Designing an antibody Fv against a clostridial phage head-tail adapter protein

The starting design is an antibody Fv whose heavy chain (HC) and light chain (LC) both rest on the target, a phage head-tail adapter protein from Clostridia. All structures and binding effects described here are computed, and none has been measured.

Target sequence: MLFKDTIELVSVITTKDEDGFPVTTEIKRQVFADKKSVRQSEFYQAALQNINLELMFDVRTVDYQEEKLLDYEGKRYKIVRTYDKDGEMTELICSRLESW

Starting design: VH: QVQLVQSGGEVKKPGASVKVSCKASGYTFTSYLISWVRQAPGQGLEWMGWINPNSGNTNYEQKFQGRVTMTTDTSTGTAYMELRSLTSDDTAVYYCARGLVKYTSSFPDLGLGVWGQGTTVTVSS VL: DIQLTQSPDSLAVSLGERATINCKSSQSLDDVYVDKNLLAWYQQKPGQPPKLLIYWASDRFSGVPDRFSGSGSGTDFTLTISSLQAEDVAVYYCQQGLSKTVTFGGGTKVDIK

Here is the predicted structure of the unmutated complex.
């Protein structure tokens, strides 16, 4: 199986500083992926809930550890939904995360 | 230890302006947003806006747009809030407060971890 | 804008009894970055600034007694004082930290019955 792209799956751990305030640290894992367009039916369903889906990725199921964020081409995405297609591939359905 | 120390109380006439200072210490000043919150006598907390000391970017509550200016002086670690065209409705205690977490463009948490002692502004005719 | 509604506006509780304060948000406060609900609770005594009690709905800030607990998710949140002490007489505020603006609840005054 050949993948045309890579993504960085992002998770966040939280620790505390010396004053007791939370500090976040990002952990990124690069995995192979195939970029896909959002199916029109899913775009419509998400838009009814005010969620603007932008793109999808196929990744190997063994490479996905239930991360909720990913980076692709310098942009950050929220993983809104996942589908296990056949036990070997997982589809990640994504919306763009607005920056501050 | 993280600390915010505000300027002293002020008495103003209607139509005047007030500028409150908030001196920060014990942390990297440019890493955290500063919010300004006021409280009229016997009333709840009212958020006025925040400033990002690193970029100078601000976000003001709609009620204060056009009347408030928030600034910082990063060389002294001091935040300022200026409120113009004062009326008696602006009589309140004004607080500065530092964010709970470091600012990042991806994490919008505006929780308030550290509060200044407050500055009483009295507007009377 | 995200609205927060606190209830009750005031309550009186006997010493050693449980006090329960509710905060309801007009929108979900769930955040995917930290996988937490971005709701904070503050205590304010007369003549003092607010003090942070709880952040991210249920995380107790350093130095806060363990009789204070936060719970809830999505839109419904609760601050519980399991055994009210005399020094807990104060006004309590919830605050959402998810949007670009800050919103406070209207406050709940807690007194001894």
């Amino acid at each position: 199986m050949l993948f045309k792209d890579t993504i960085e799956l992002v998770s966040v751990i939280t620790t505390k500083d010396e004053d007791g305030f939370p500090v976040t640290t990002e952990i990124k894992r690069q995995v192979f992926a195939d970029k896909k367009s959002v199916r029109q039916s899913e775009f419509y369903q998400a838009a009814l809930q005010n969620i603007n889906l932008e793109l999808m990725f196929d990744v190997r199921t063994v490479d996905y550890q239930e991360e909720k964020l990913l980076d692709y081409e310098g942009k950050r995405y929220k993983i809104v939904r996942t589908y296990d297609k056949d036990g070997e591939m997982t589809e990640l359905i994504c919306s763009r995360l607005e920056s501050w | 230890q993280v600390q915010l120390v505000q300027s002293g109380g002020e008495v103003k006439k209607p139509g005047a302006s007030v500028k409150v200072s908030c001196k920060a210490s014990g942390y990297t000043f440019t890493s955290y947003l500063i919010s300004w919150v006021r409280q009229a006598p016997g009333q709840g907390l009212e958020w006025m806006g925040w400033i990002n000391p690193n970029s100078g970017n601000t976000n003001y509550e709609q009620k204060f747009q056009g009347r408030v200016t928030m600034t910082t002086d990063t060389s002294t670690g001091t935040a300022y809030m200026e409120l113009r065209s004062l009326t008696s409705d602006d009589t309140a205690v004004y607080y500065c407060a530092r964010g709970l977490v470091k600012y990042t463009s991806s994490f919008p948490d505006l929780g308030l971890g550290v509060w200044g002692q407050g500055t009483t502004v009295t507007v009377s005719s | 804008d995200i609205q927060l509604t606190q209830s009750p506006d005031s309550l009186a509780v006997s010493l050693g009894e449980r006090a329960t304060i509710n905060c309801k948000s007009s929108q979900s406060l769930d955040d995917v970055y930290v996988d937490k609900n971005l709701l904070a609770w503050y205590q304010q005594k007369p003549g003092q600034p607010p003090k942070l009690l709880i952040y991210w709905a249920s995380d107790r800030f350093s130095g806060v007694p363990d009789r204070f607990s936060g719970s809830g998710s999505g839109t419904d949140f609760t601050l519980t004082i399991s055994s009210l002490q005399a020094e807990d007489v104060a006004v309590y505020y919830c605050q959402q930290g998810l949007s670009k603006t800050v919103t406070f609840g209207g406050g709940t005054k807690v007194d001894i019955k």

Numbering runs sequentially along each chain. CDR-H3 wraps the target's last residue, Trp100, helped by HC Trp50 and LC Lys100. CDR-H3 and CDR-L2 share target Phe21 and Pro22, while CDR-L1 lies across neighboring strands and reaches target Lys68. Each round adds mutations to the best design so far, called the incumbent.

1. What follows from HC F107L + LC D30Y, given that HC Phe107 only grazes target Thr24 and Trp100, and LC Asp30 has no lasting contact? The modelled interface improves, and this pair becomes the incumbent. HC Leu107 and Thr104 gain backbone hydrogen bonds to target Trp100, and LC Tyr30 hydrogen-bonds to target Lys68. A smaller side chain may let CDR-H3 settle while tyrosine extends the reach of CDR-L1, but their contributions cannot be separated.

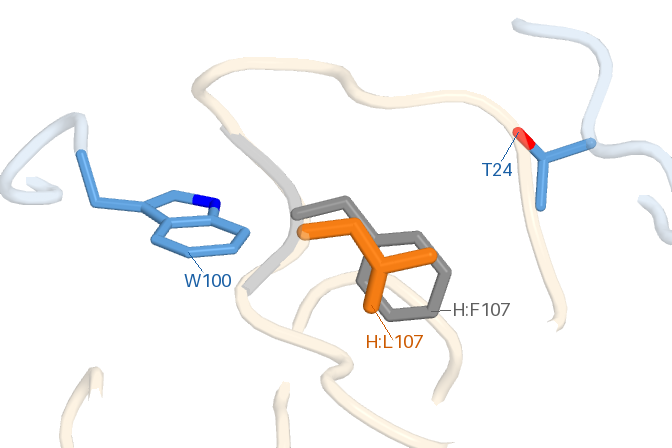
HC F107L beside target Thr24 and Trp100, with the old side chain gray, the new one orange and target residues blue. Dashes in these pictures mark polar contacts in a single prediction; only those that persist from model to model count as bonds in the text.

2. LC Lys100 in CDR-L3 lies against target Trp100, so how does LC K100R fare? It is predicted to be neutral, and the incumbent stays. Arginine keeps the packing and adds a hydrogen bond to the backbone of target Ser99. Either long, positive side chain seems to serve.

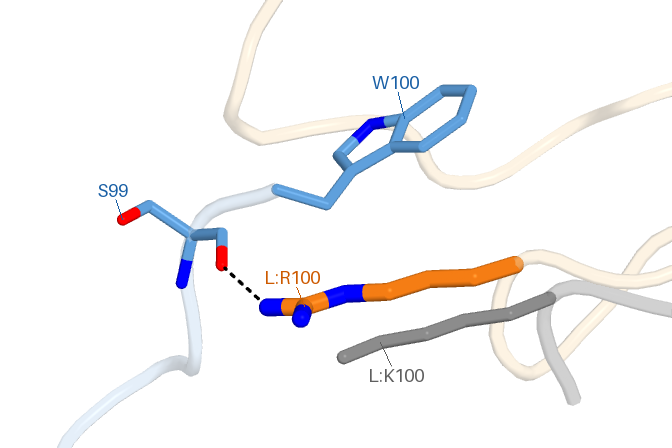
LC K100R with target Ser99 and Trp100.

3. What about HC G113F + LC K100N, replacing a glycine that brushes target Phe21 and the same lysine on target Trp100? The pair is computed to be strongly unfavorable and is dropped. Both new residues pack on those respective partners, but HC Val114 loses target Phe21. The added ring may crowd its neighbor, though the shorter, uncharged asparagine could also be responsible.

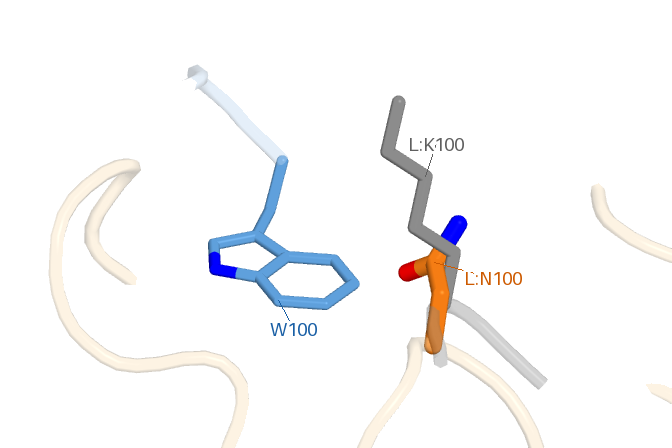
LC K100N with target Trp100.

4. In CDR-L2, LC Phe61 rests on target Phe21 and LC Ser62 skims target Gly20. Does LC F61L + S62F matter? It ranks about level with the incumbent, which remains. Leucine maintains the packing, and the new phenylalanine hardly reaches target Gly20. An aromatic ring at LC 61 appears dispensable.

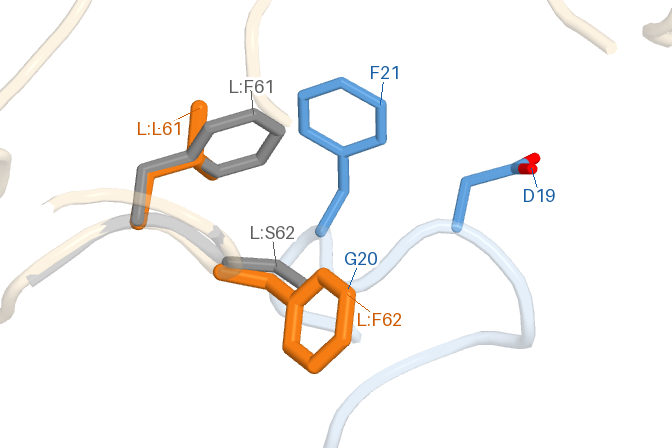
LC F61L + S62F near target Asp19, Gly20 and Phe21.

5. In the incumbent, HC Leu33 of CDR-H1 also touches target Trp100. What does HC L33I do? No appreciable change in binding is expected, so leucine stays. Isoleucine makes the same contact, suggesting that this spot accepts either shape of hydrocarbon.

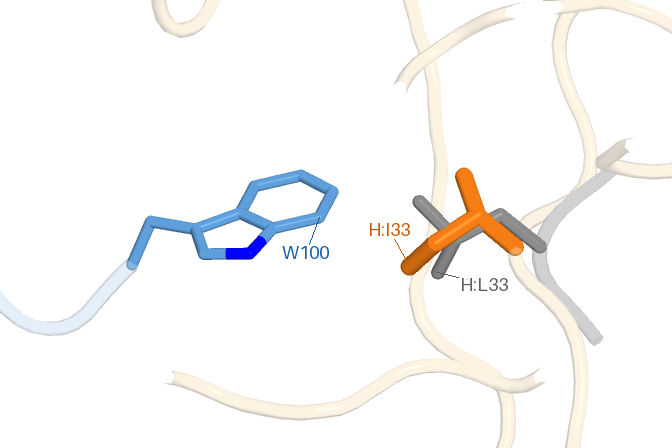
HC L33I with target Trp100.

6. How does HC L100I + Y103S compare, when the leucine packs on target Pro22 and the tyrosine both packs on target Trp100 and hydrogen-bonds to its backbone? The modelled interface deteriorates, and the pair is set aside. Isoleucine holds target Pro22 and LC Phe61 picks up target Gly20, but HC Ser103 makes no stable contact. HC Leu33, Thr104 and Ser105 also lose their contacts with target Trp100. Removing the tyrosine is the likelier cause, although it is not tested alone.

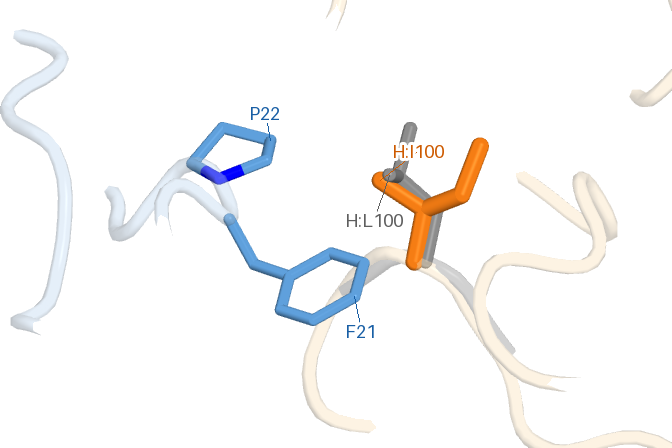
HC L100I with target Phe21 and Pro22.

7. HC Leu110 is another neighbor of target Trp100. Where does HC L110F lead? It is expected to hurt binding and is not kept. Phenylalanine still touches the tryptophan, and LC Phe61 gains target Gly20, but HC Leu33's packing and the backbone hydrogen bonds of HC Thr104 and Ser105 disappear. The bulkier ring probably nudges the tryptophan away from those partners.

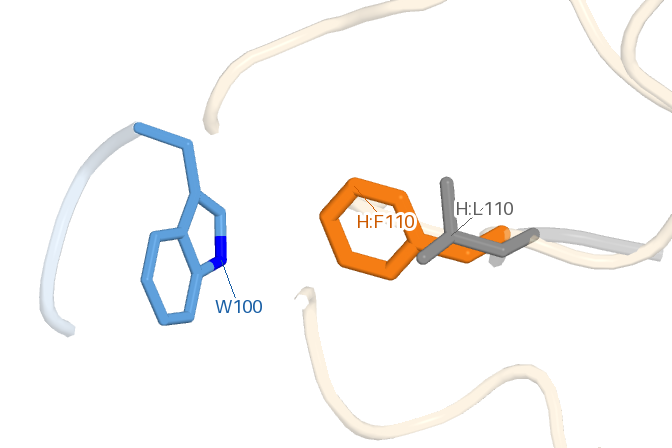
HC L110F with target Trp100.

8. Returning to the CDR-L2 residues on target Phe21 and near Gly20, what comes of LC F61V + S62G? It ranks far worse, leaving the incumbent in place. Valine still meets target Phe21 and glycine forms a backbone hydrogen bond with target Asp19, but the binder shifts. HC Asn52 and Ser55 now engage target Trp100, while HC Tyr103, Thr104 and Ser105 lose their hydrogen bonds to it. A smaller side chain, a more flexible backbone or both may unsettle the docking.

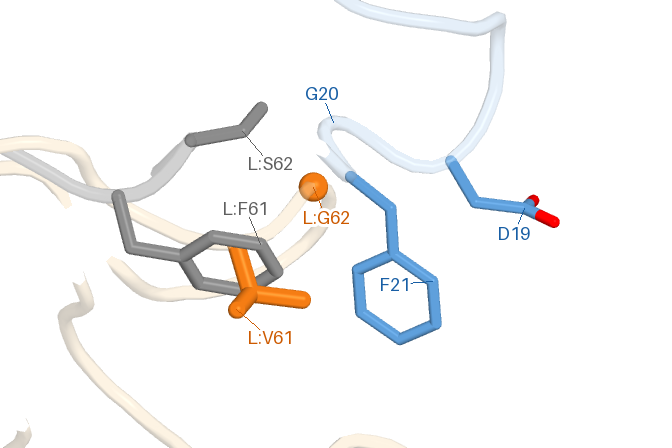
LC F61V + S62G near target Asp19, Gly20 and Phe21.

9. The backbone of HC Leu107 hydrogen-bonds to target Trp100, and LC Asp35 forms a salt bridge with target Lys68. What is the effect of HC L107R + LC D35S? It is predicted to be deleterious and is discarded. Arginine merely brushes target Leu97, serine finds no steady partner, and HC Tyr103 and Thr104 lose hydrogen bonds to target Trp100. Both the missing charge pair and a disturbed CDR-H3 could contribute.

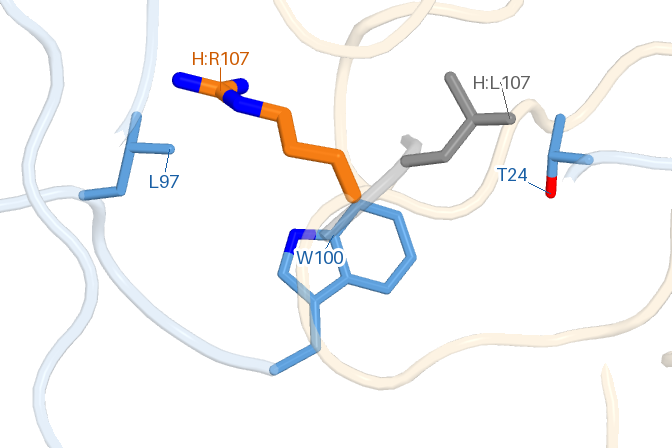
HC L107R with target Thr24, Leu97 and Trp100.

10. What happens with HC S105G + L107Y, where both original backbones hydrogen-bond to target Trp100 and the serine also touches target Ser99? The modelled interface deteriorates sharply, so neither mutation is kept. Glycine retains its hydrogen bond but not the Ser99 contact, and tyrosine only skims target Trp100, which also loses HC Leu33 and Thr104. Added flexibility and bulk together may distort the loop.

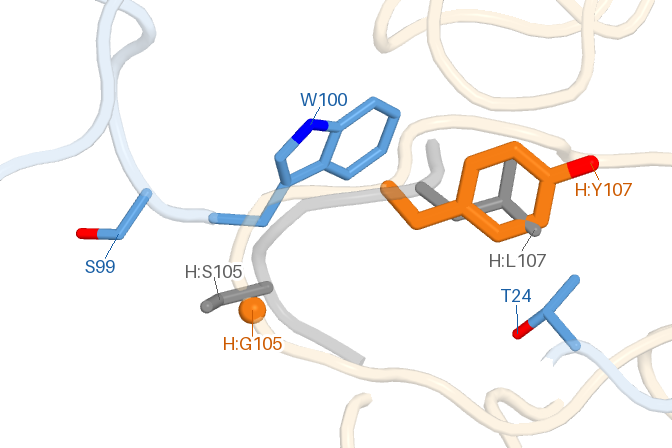
HC S105G + L107Y with target Thr24, Ser99 and Trp100.

11. HC Thr104 holds target Trp100 through a backbone hydrogen bond. Does HC T104N make a difference? It is computed to be favorable and joins the incumbent. Asparagine makes the same bond, so the contacts do not explain the gain. Perhaps it suits the turn of the loop better than the branched threonine.

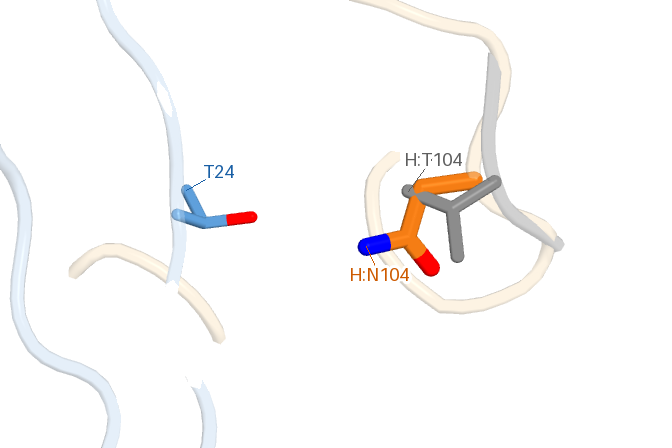
HC T104N near target Thr24.

12. LC Trp56 in CDR-L2 covers target Thr14 and Pro22. How does the design respond to LC W56Q? The mutation is predicted to be strongly deleterious, and tryptophan stays. Glutamine barely reaches target Thr14. LC Arg60 and Ser62 gain contacts with target Lys16 and Gly20, respectively, but HC Trp50 and Tyr103 stop packing on target Trp100, and HC Asn104 loses its bond there. The broad ring apparently steadies the whole interface.

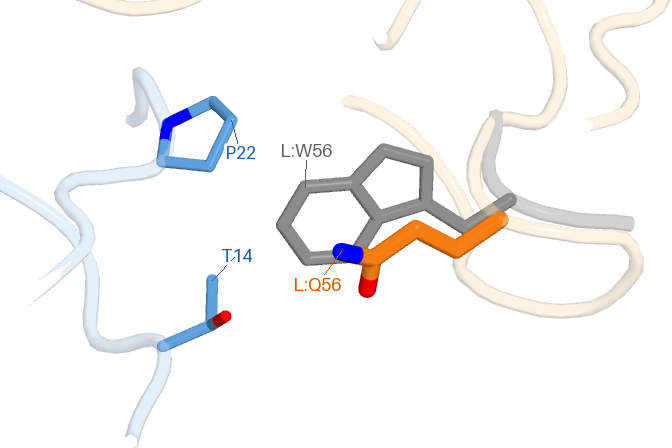
LC W56Q with target Thr14 and Pro22.

13. What does LC F61I do on its own, at the position resting on target Phe21? It ranks about the same and is not adopted. Isoleucine preserves the packing, and LC Arg60 gains a backbone hydrogen bond to target Lys16. As with leucine, a sizable aliphatic side chain seems sufficient.

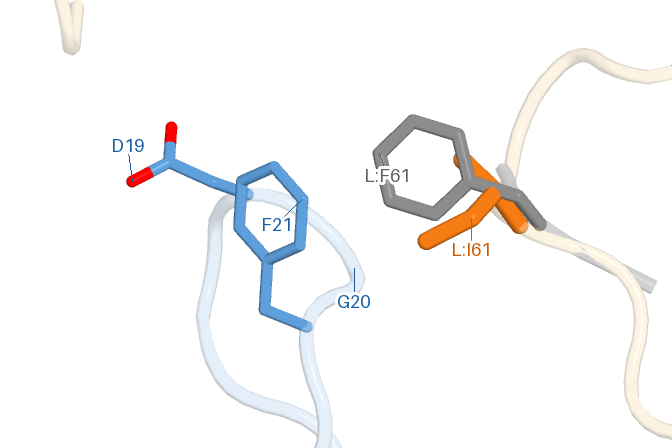
LC F61I near target Asp19, Gly20 and Phe21.

14. And HC S105Y + LC F61I, which changes the serine backbone-bonded to target Trp100 as well as the phenylalanine on target Phe21? This ranks worse, and the incumbent holds. Tyrosine keeps a backbone bond and spreads over target Arg76 and Leu97 through Trp100, while the isoleucine and now HC Leu100 touch target Phe21. However, HC Asn104, Leu107 and Pro108 lose their hold on target Trp100. Since LC F61I alone is predicted to be neutral, the tyrosine is probably responsible, gaining surface at the cost of loop fit.

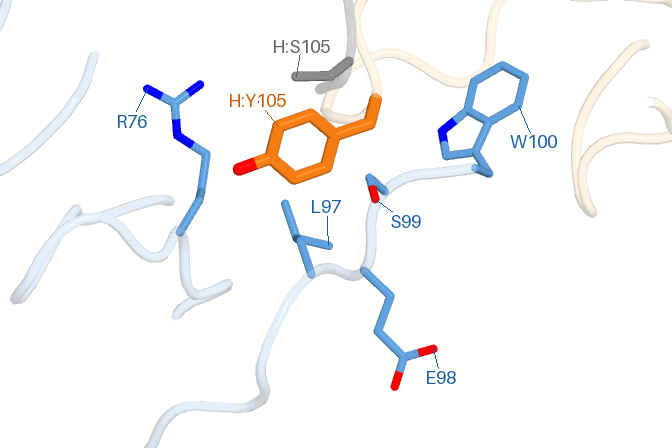
HC S105Y with target Arg76, Leu97, Glu98, Ser99 and Trp100.

15. HC Asp109 makes only glancing contact with target Trp100. What does reversing its charge with HC D109R bring? It is computed to be unfavorable and is left behind. Arginine has no stable target partner, and although HC Leu100 gains target Phe21, HC Leu33, Trp50 and Asn104 lose their contacts with target Trp100. The aspartate may support the loop's shape from behind the interface.

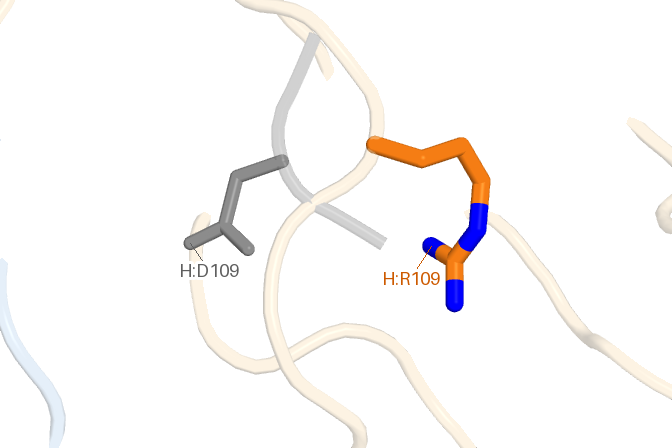
HC D109R, with no target residue close enough to be drawn.

16. How does HC L107Y + LC Y30F turn out, when the leucine's backbone bonds to target Trp100 and the tyrosine hydrogen-bonds to target Lys68? The pair is expected to hurt and is not carried forward. HC Tyr107 retains the backbone bond, but LC Phe30 scarcely touches target Lys68, and LC Val32 loses target Lys68 and Leu69. The missing hydroxyl plausibly loosens CDR-L1, though the heavy-chain mutation may share the cost.

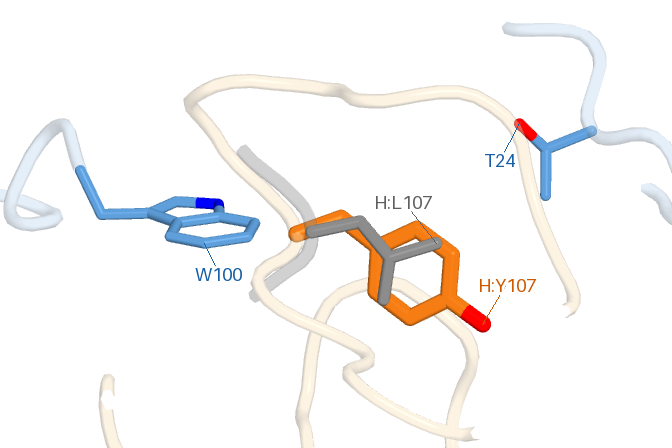
HC L107Y with target Thr24 and Trp100.

The best design overall carries HC T104N + F107L + LC D30Y. It ranks far better than the start, and its interface is predicted with confidence.

Final design: VH: QVQLVQSGGEVKKPGASVKVSCKASGYTFTSYLISWVRQAPGQGLEWMGWINPNSGNTNYEQKFQGRVTMTTDTSTGTAYMELRSLTSDDTAVYYCARGLVKYNSSLPDLGLGVWGQGTTVTVSS VL: DIQLTQSPDSLAVSLGERATINCKSSQSLYDVYVDKNLLAWYQQKPGQPPKLLIYWASDRFSGVPDRFSGSGSGTDFTLTISSLQAEDVAVYYCQQGLSKTVTFGGGTKVDIK

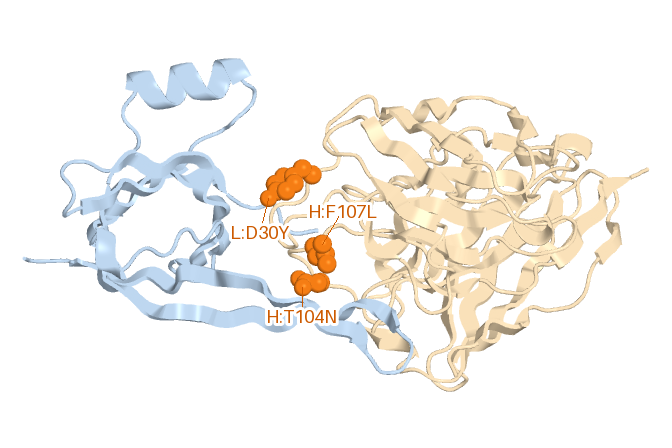
The whole final complex, with the target pale blue, the binder pale orange and side chains that differ from the start as orange spheres.

The predictions favor, above all, a snug enclosure for target Trp100. HC Leu33, Trp50, Tyr103, Pro108 and Leu110 and LC Lys100 supply the packing, with isoleucine tolerated at HC 33 and arginine at LC 100. HC Asn104, Ser105 and Leu107 supply backbone hydrogen bonds, and HC Asp109 appears to support them indirectly.

On the target's strands, the models favor the broad ring of LC Trp56 over Thr14 and Pro22, and phenylalanine, leucine or isoleucine at LC 61 against Phe21. HC Leu100, Val101 and Val114 complete that hydrophobic patch, while LC Tyr33 covers target Val12, Thr24, Glu26 and Leu69. Target Lys68 appears best served by polar partners, the hydroxyl of LC Tyr30 and the negative charge of LC Asp35.

The predictions argue against extra bulk or positive charge in CDR-H3 at the positions tried, against shrinking HC Tyr103 or LC Trp56, and against trimming LC 61 and 62 together, though several of these lessons rest on paired mutations. New contacts are not expected to pay when they loosen the hold on target Trp100.